# An antibody Fv against FtsK, replacement by replacement

Our target was the DNA translocase FtsK from Sphingomonadaceae, possibly just one domain of it. The site was a largely helical, acidic surface bordered by loops.

The target sequence: MSEKGTHCCSWSAEEEWLALKSIAKRLLKNAVSEKKAWKRKVESLKTILSLCDKMASADGTDAPEKIDGALYEQAFELVCAHQNASIAWLHRRLRVSYRTATQLIEELEKHNVVGPPNHVGFRDVLRDPLGRRI

The starting antibody: VH: EVQLVESGGGLVQPGRSLTLSCGASGFTFIMYPMHWVRQAPGKGLEWVSGIDGDGSKTGYADSVKGRFIISRDNAKNSLYLHMRSLTAEDTALYYCAKQSKYPPGGGRTLYYWGQGTLVTVSS VL: QSVLTQPPSVSAAPGQKVAISCSGSTSNIGSNGVSWYQQFPGTAPKLLLYDNDNRPSGIPDRFSGSKSGTSATLGITGLQTGDEAVYFCSTSDGSSLQVLFGGGTKLTVL

Modelled complex:
């Protein structure tokens, strides 16, 4: 392998390949370390979100409540109109518990109104703003 | 607040035509199937007709097929029932009803009803 | 002649309980959720239960529902004179837009 416009006159081909290998090994080690750091951040955020869910739960019971059909319709319309599947946003917009908003989002997913959460917990909205299938 | 207001009922002679209207507010009208349900005096509920949100599908009870036409104008948030060849058996209070989206695919639940408009078919 | 069969009437004293049955077939109650409507004289029907046993907001828990096979049941406990009304069951018949109603059951509270 030769460089454009530059020539290494004193290096053997073997020395050039060893030097490149050393550089590539160091870059790979750095990339692996960065990947591990990002994985730890993701797991820490997941733990925080799980704790937030537990703290938002109703005192004295962890059983999910049955979905109110009128409340589901309000959630459906808001999620579609705003193209926003955030549990935190929906919880505030509807003035319901975080657990109820979670149940509403999960019910919307079950019926293909929103997609499953990605690796950071975000969901696609699978309907247009008028609730029609895309 | 969901509101459904029927109008257009009245006294008509047999064989004549009548158009009922239902004004809807408080929800995104195009998202929901809509229905007409009637109740003859002192009798039970009878489903008459239904229409899906964009108007592409309609359904009719056998007793009204070929005589009644359901339609909607989503720009005006309005549902209609065009009735022709009326007989005394069509005398009833006609309700406009909004179908629930929850649960999807379950029994068709009519969560909100209007107060009805009376149609009397009499000589 | 209603596809869904209900008793024409039931009665009980205040504080007692009643059950109102609704009988259909595999293609309707057997395959779909059942709704119940309450109607007082001179008023529109009001949704009481949906999807067999779910109560809308504002419906007290003394109203309950169940489904077994091709039959559904509305249960009312702690009867009050204000529960005197006609009760209709309802379901769908598959992929059509059709809505089926029972003939209605008049509840008298003695």
């Amino acid at each position: 392998m030769s460089e454009k416009g530059t020539h290494c006159c004193s290096w053997s081909a073997e020395e050039e390949w060893l030097a490149l290998k050393s550089i590539a090994k160091r870059l790979l080690k750095n990339a692996v370390s960065e990947k591990k750091a990002w994985k730890r951040k993701v797991e820490s955020l997941k733990t925080i979100l799980s704790l937030c869910d537990k703290m938002a739960s109703a005192d004295g019971t962890d059983a999910p409540e049955k979905i109110d059909g009128a409340l589901y319709e309000q959630a459906f319309e808001l999620v579609c109109a705003h193209q926003n599947a955030s549990i935190a946003w929906l919880h505030r917009r509807l003035r319901v518990s975080y657990r109820t908003a979670t149940q509403l989002i999960e019910e919307l997913e079950k019926h293909n109104v929103v997609g499953p959460p990605n690796h950071v917990g975000f969901r696609d909205v699978l309907r247009d703003p008028l609730g029609r299938r895309i | 607040e969901v509101q459904l207001v029927e109008s257009g009922g009245g006294l008509v002679q047999p064989g004549r035509s009548l158009t009922l209207s239902c004004g809807a507010s408080g929800f995104t009208f195009i998202m929901y199937p809509m229905h007409w349900v009637r109740q003859a005096p002192g009798k039970g509920l009878e489903w008459v007709s239904g229409i899906d949100g964009d108007g592409s599908k309609t359904g009719y009870a056998d007793s009204v097929k070929g005589r009644f036409i359901i339609s909607r104008d989503n720009a005006k948030n309005s549902l209609y029932l065009h009735m022709r060849s009326l007989t005394a058996e069509d005398t009833a209070l006609y309700y406009c009803a909004k179908q629930s989206k929850y649960p999807p695919g379950g029994g068709r639940t009519l969560y909100y009803w209007g107060q009805g408009t009376l149609v009397t078919v009499s000589s | 002649q209603s596809v869904l069969t209900q008793p024409p009437s039931v009665s009980a004293a205040p504080g007692q309980k009643v059950a109102i049955s609704c009988s259909g077939s595999t293609s309707n109650i057997g395959s779909n959720g059942v709704s119940w409507y309450q109607q007082f004289p001179g008023t529109a029907p009001k949704l009481l239960l949906y999807d067999n046993d779910n109560r809308p907001s504002g419906i007290p828990d003394r109203f309950s529902g169940s489904k077994s096979g091709t039959s559904a049941t509305l249960g009312i406990t702690g009867l009050q004179t204000g529960d005197e009304a006609v009760y209709f069951c309802s379901t769908s018949d598959g992929s059509s837009l059709q809505v089926l109603f029972g003939g209605g059951t008049k509840l008298t509270v003695l």

Binder residues carry H: or L: for the heavy or light chain, unprefixed residues belong to the target, and numbering is sequential along each chain. All structures and effects on binding here were computed, so take them as plausible guesses rather than measurements.

At the centre of the site, one helix presented Ala70, Glu73, Phe76 and Glu77. Around it lay the loop from Lys66 to Asp68, Glu107 and His111 on another helix, and Leu130 in a further loop.

## H: lysine 101 to isoleucine

We begin in CDR-H3, where this replacement ranked better than the start. H:Lys101 had packed against Phe76 and hydrogen-bonded to Glu73 through its backbone. Isoleucine kept those contacts and also packed against Glu73, suggesting that its branched shape fitted the helix more snugly. It was carried forward.

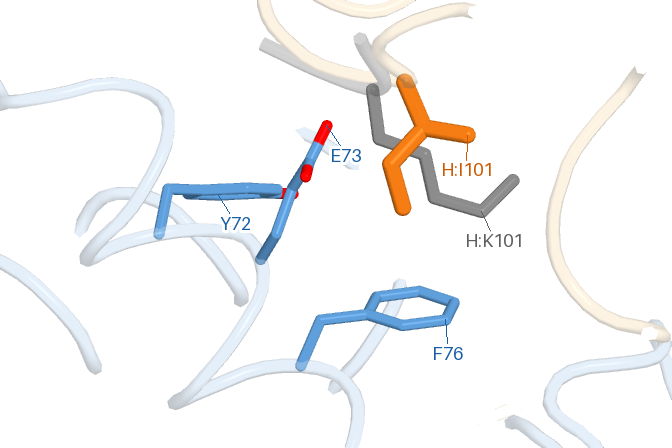
H: lysine 101 to isoleucine beside Tyr72, Glu73 and Phe76, with the old side chain gray, the new one orange and target residues blue. In every panel, a dashed line is a polar contact in that particular model; the description keeps to bonds found in a majority of the models.

## H: tyrosine 111 to aspartate

This mutant ranked worse than the best design so far and was dropped. H:Tyr111, also in CDR-H3, had rested on Ala70. Aspartate gave that up and brought a negative charge near Glu73, probably causing repulsion.

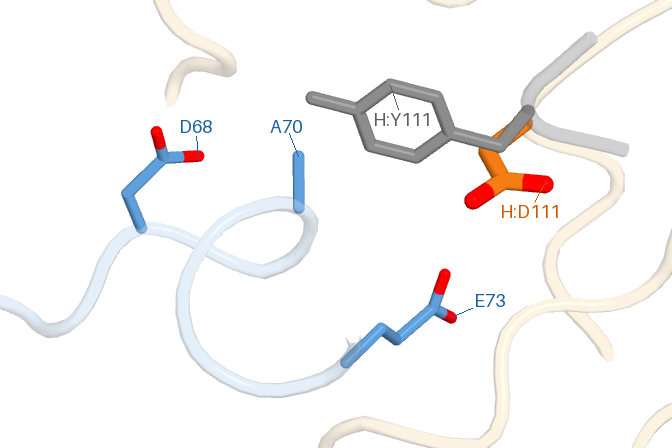
H: tyrosine 111 to aspartate, with Asp68, Ala70 and Glu73.

## H: tyrosine 111 to arginine; L: tyrosine 50 to phenylalanine

Together these were predicted to strengthen binding, and both were kept. H:Arg111 packed on Gly69 and Ala70 and formed a salt bridge with Glu73. In the framework, L:Phe50 lacked the hydroxyl that had bonded to the Gly69 backbone, and only grazed Ile67 and Gly69. The salt bridge was an appealing explanation, given how aspartate fared, but neither replacement was tested alone.

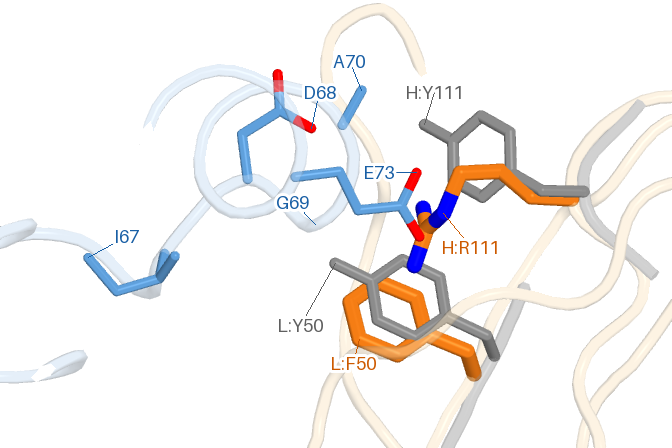
H: tyrosine 111 to arginine and L: tyrosine 50 to phenylalanine, near Ile67, Gly69, Ala70 and Glu73.

## H: tyrosine 32 to leucine; H: isoleucine 101 to leucine

The pair ranked far worse and was discarded. H:Tyr32 in CDR-H1 had lain against Glu73 and Glu77, donating a hydrogen bond to the latter, which a leucine side chain cannot do. The mutant could not be placed reliably on the target, so its contacts were unknown.

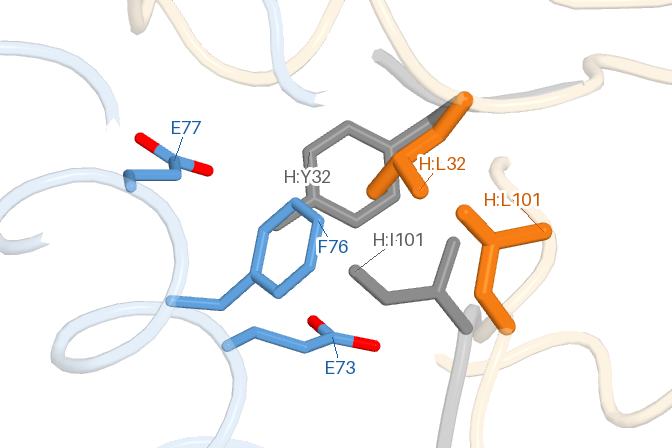
H: tyrosine 32 and H: isoleucine 101, each to leucine, overlaid on the earlier pose with Glu73, Phe76 and Glu77.

## H: isoleucine 30 to threonine; H: isoleucine 101 to leucine; L: serine 31 to lysine; L: phenylalanine 50 to tyrosine

Predicted binding weakened sharply, and none was retained. H:Thr30 packed more closely on Leu130, L:Tyr50 regained its bond to Gly69, and L:Lys31, like the serine, made no stable contact. However, H:Leu101 lost the packing on Glu73, and H:Arg111 lost that on Ala70. Those losses may have outweighed the gains.

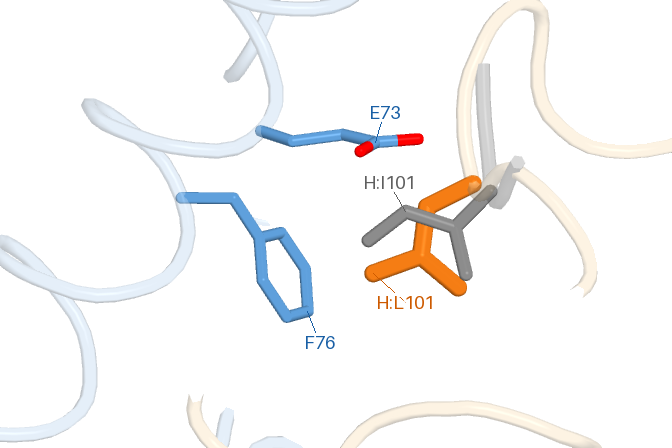
H: isoleucine 101 to leucine, with Glu73 and Phe76.

## H: threonine 28 to asparagine; H: isoleucine 101 to leucine

Here the ranking was far worse, so the best design so far stood. In CDR-H1, H:Asn28 kept the backbone bond to Glu77 but lost threonine's side-chain bond. H:Leu101 again failed to pack on Glu73. Recurring in three poor mutants made leucine a suspect, though it always had company.

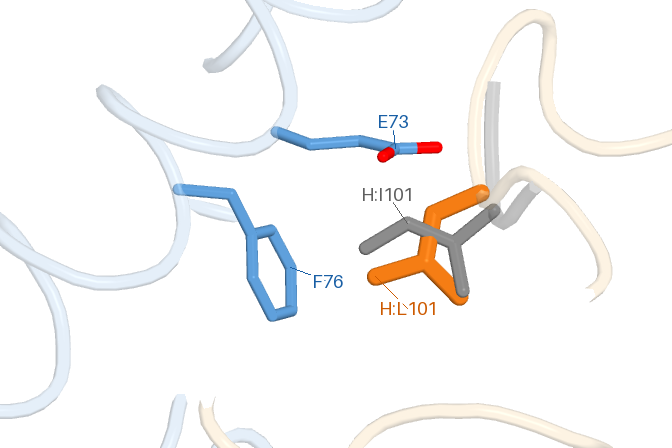
H: isoleucine 101 to leucine in this mutant, beside Glu73 and Phe76.

## H: tyrosine 112 to tryptophan; L: serine 57 to aspartate

This combination ranked worse and was set aside. H:Tyr112 had brushed Ala70, whereas tryptophan found no lasting contact. In CDR-L2, L:Asp57 turned a light touch on Asp68 into a meeting of negative charges, a plausible cost.

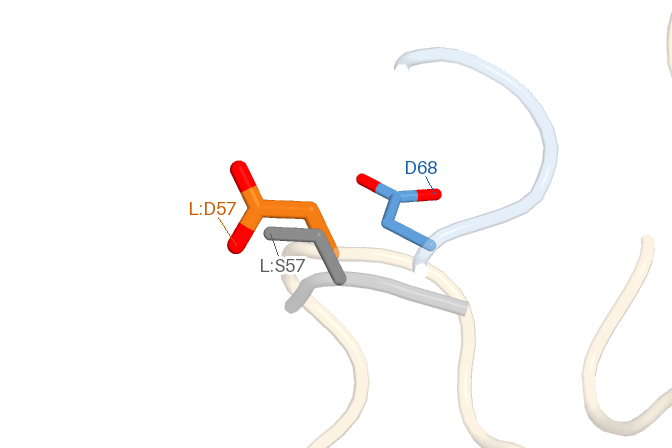
L: serine 57 to aspartate, beside Asp68.

## L: aspartate 53 to asparagine

The ranking was essentially unchanged, and aspartate stayed. This CDR-L2 residue had formed a salt bridge with Lys66, which neutral asparagine merely skimmed. Apparently that bridge contributed little, as can happen when water competes for charged groups.

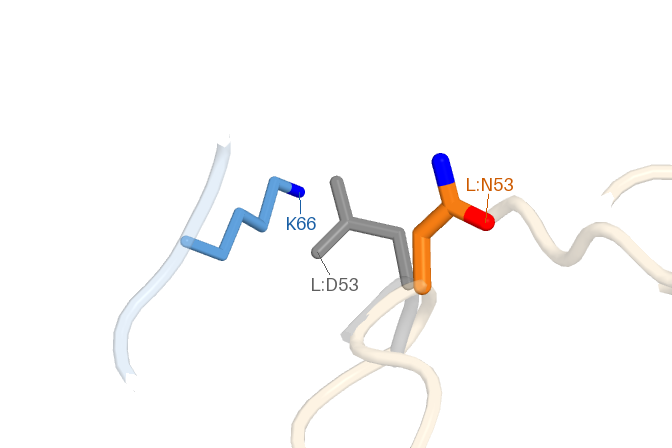
L: aspartate 53 to asparagine, beside Lys66.

## H: isoleucine 101 to lysine

Restoring lysine was predicted to weaken binding, so isoleucine remained. The backbone bond and Phe76 contact survived, but the packing on Glu73 disappeared. Notice that lysine made no salt bridge, despite the neighbouring glutamate.

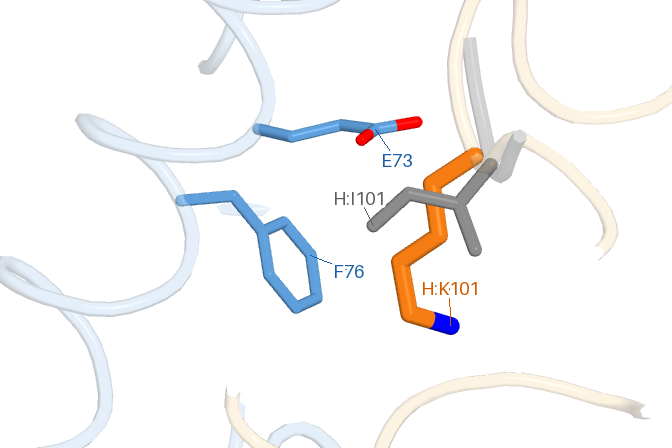
H: isoleucine 101 to lysine, with Glu73 and Phe76.

## H: methionine 31 to histidine

This single replacement ranked far worse and went no further. H:Met31 in CDR-H1 had nestled against Phe76, Glu77 and Leu130. The mutant gave no dependable pose, but a rigid, polar ring presumably suited that mostly greasy patch less well than flexible methionine.

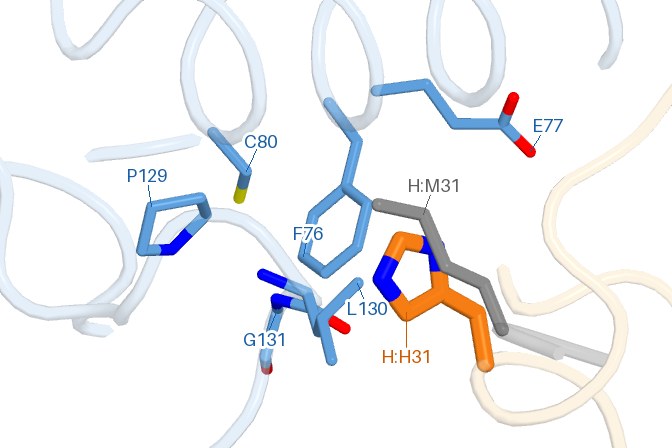
H: methionine 31 to histidine, among Phe76, Glu77, Cys80 and Leu130.

## H: tyrosine 32 to serine; L: phenylalanine 50 to valine

These were predicted to weaken binding greatly, and both were rejected. No trustworthy complex emerged. Serine was probably too short to replace H:Tyr32 against Glu73 and Glu77, although shrinking L:Phe50, beside Ile67 and Gly69, may also have mattered.

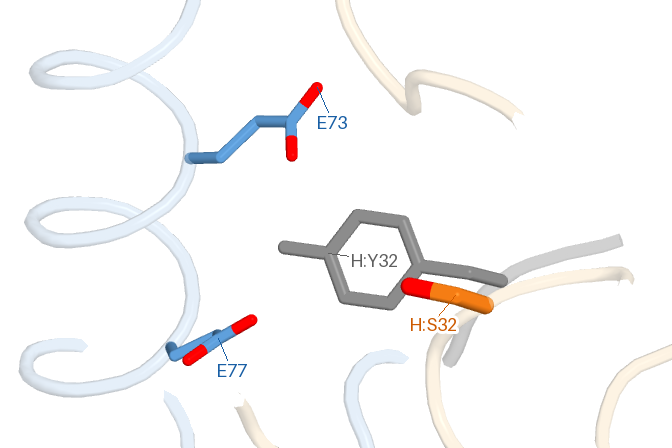
H: tyrosine 32 to serine, with Glu73 and Glu77.

## H: proline 104 to valine

Valine ranked worse, leaving proline in place. Both packed on His111, so the contacts did not explain the difference. Proline may have helped hold CDR-H3 in shape.

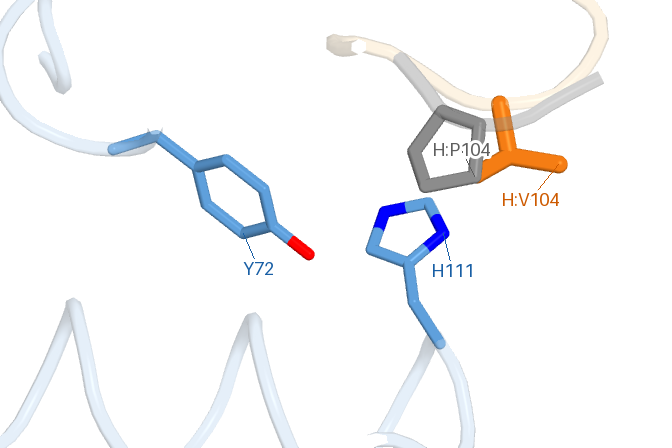
H: proline 104 to valine, near Tyr72 and His111.

## H: phenylalanine 27 to leucine; H: serine 100 to tyrosine; H: tyrosine 102 to phenylalanine; L: aspartate 53 to serine

The mutant ranked far worse and was abandoned, its position on the target uncertain. H:Phe27 had grazed Glu77, and L:Asp53 had paired with Lys66. More centrally, H:Ser100 had hydrogen-bonded to Glu73, and H:Tyr102 to Glu107. Crowding the former position and removing the latter's hydroxyl could each have hurt.

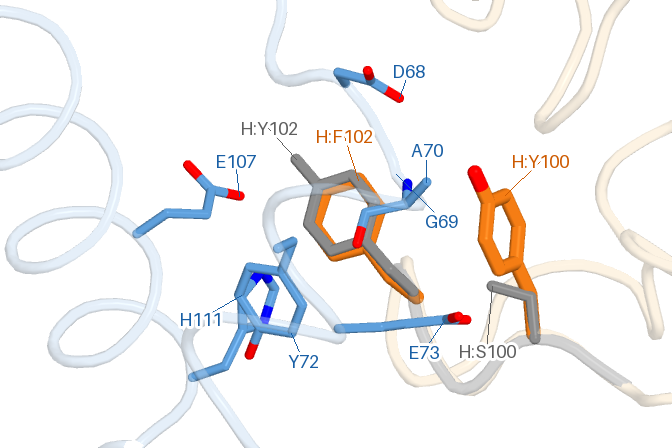
H: serine 100 to tyrosine and H: tyrosine 102 to phenylalanine, overlaid on the earlier pose with Tyr72, Glu73 and Glu107.

## H: methionine 31 to isoleucine; H: isoleucine 101 to lysine; H: tyrosine 102 to phenylalanine; H: arginine 111 to tyrosine

This set also ranked far worse and was not kept. It changed the residues packing on Phe76 and removed the groups bonding H:Tyr102 to Glu107 and H:Arg111 to Glu73. Without a credible pose, no single cause could be identified.

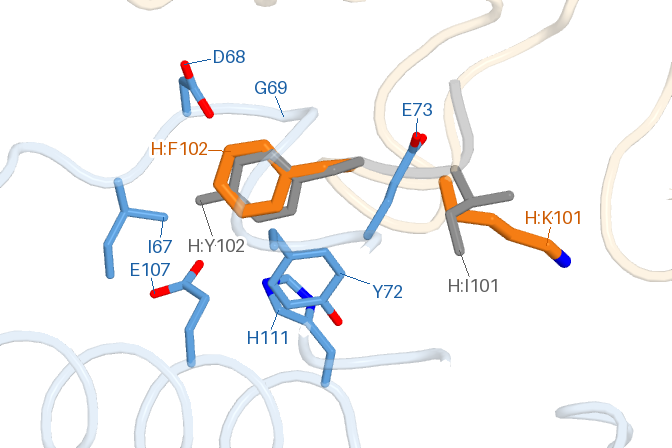
H: isoleucine 101 to lysine and H: tyrosine 102 to phenylalanine, with Tyr72, Glu73 and Glu107.

## H: isoleucine 101 to arginine

Predicted binding weakened, and isoleucine was retained. Like lysine, arginine kept the backbone bond and Phe76 contact without packing on Glu73. It also approached Arg127, possibly adding repulsion between positive charges.

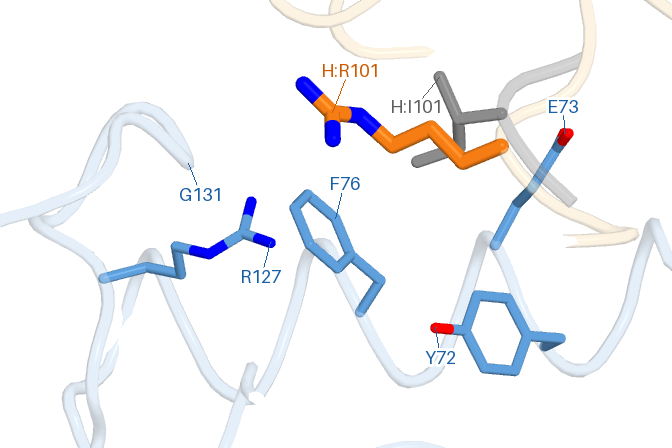
H: isoleucine 101 to arginine, near Glu73, Phe76 and Arg127.

## H: threonine 28 to serine; H: glutamine 99 to glutamate; H: tyrosine 112 to arginine; L: asparagine 54 to glycine

This mutant ranked better and became the best design so far. H:Ser28 preserved threonine's contacts with Glu77, neither H:Glu99 nor H:Arg112 steadily touched the target, and L:Gly54 brushed Lys66 as asparagine had. The gains appeared elsewhere: H:Tyr102 packed on His111, and L:Asp51 formed a salt bridge with Lys66. Perhaps the loops had settled differently, but no replacement could be credited individually.

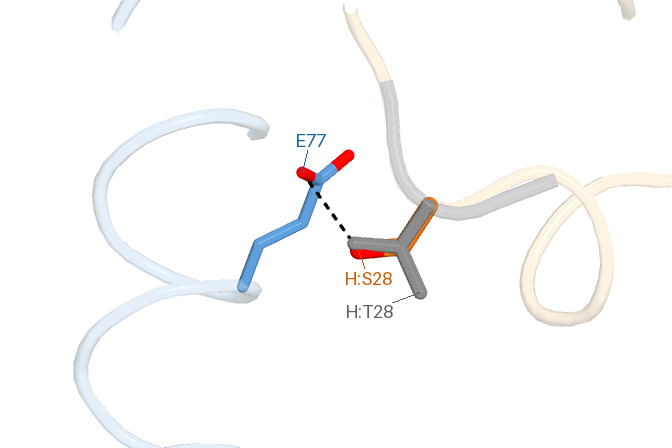
H: threonine 28 to serine, beside Glu77.

## H: phenylalanine 27 to isoleucine; H: serine 100 to histidine; H: isoleucine 101 to glutamate; H: tyrosine 102 to methionine

Together these ranked far worse and were discarded, with no reliable placement. Besides altering H:Phe27 near Glu77, they put a bulky ring and a negative charge where serine and isoleucine had met Glu73. They also removed the tyrosine spanning Tyr72, Glu107 and His111. Any of these might have contributed.

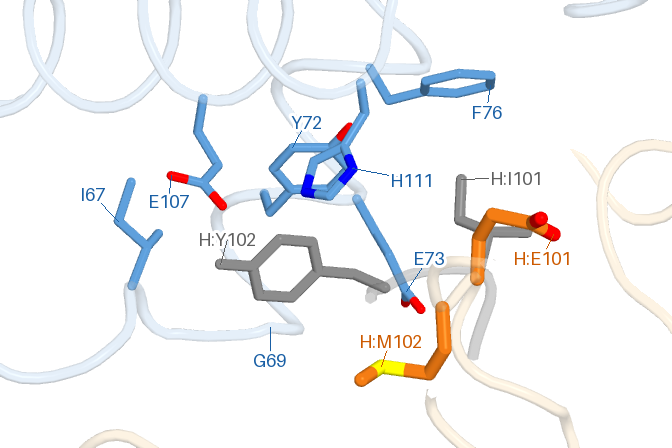
H: isoleucine 101 to glutamate and H: tyrosine 102 to methionine, overlaid on the earlier pose with Glu73, Phe76, Glu107 and His111.

## What this target wants from a binder

The best design overall carried H:Ser28, H:Glu99, H:Ile101, H:Arg111, H:Arg112, L:Phe50 and L:Gly54. It ranked far better than the start, with moderate confidence in its predicted interface.

Its sequence: VH: EVQLVESGGGLVQPGRSLTLSCGASGFSFIMYPMHWVRQAPGKGLEWVSGIDGDGSKTGYADSVKGRFIISRDNAKNSLYLHMRSLTAEDTALYYCAKESIYPPGGGRTLRRWGQGTLVTVSS VL: QSVLTQPPSVSAAPGQKVAISCSGSTSNIGSNGVSWYQQFPGTAPKLLLFDNDGRPSGIPDRFSGSKSGTSATLGITGLQTGDEAVYFCSTSDGSSLQVLFGGGTKLTVL

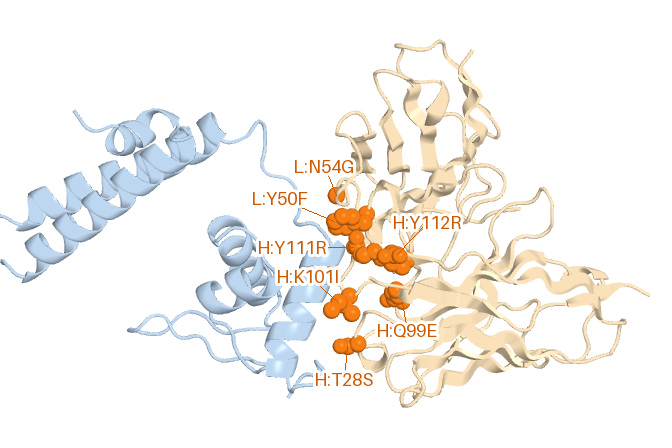
The final complex, with the target pale blue, the binder pale orange and side chains differing from the start as orange spheres.

So what did the predictions favor? Around Glu73, they favored positive charges at H:Lys98 and H:Arg111 and a small hydroxyl at H:Ser100. At Glu77, they favored hydrogen-bond donors in H:Ser28 and H:Tyr32, while H:Tyr102 offered both a ring and a hydroxyl toward Tyr72 and Glu107. Support for these came from modelled contacts and combined replacements.

Single replacements gave firmer support to nonpolar packing: branched H:Ile101 against Glu73 and Phe76, flexible H:Met31 between Phe76 and Leu130, and H:Pro104 against His111. The light chain held the Lys66 loop, where the charge of L:Asp53 seemed dispensable.

The predictions argued against negative charges near Glu73, and probably Asp68, and against losing the tyrosines at H:32 and H:102. Even on this acidic surface, positive charge was favored only selectively: at H:101, isoleucine outranked both lysine and arginine.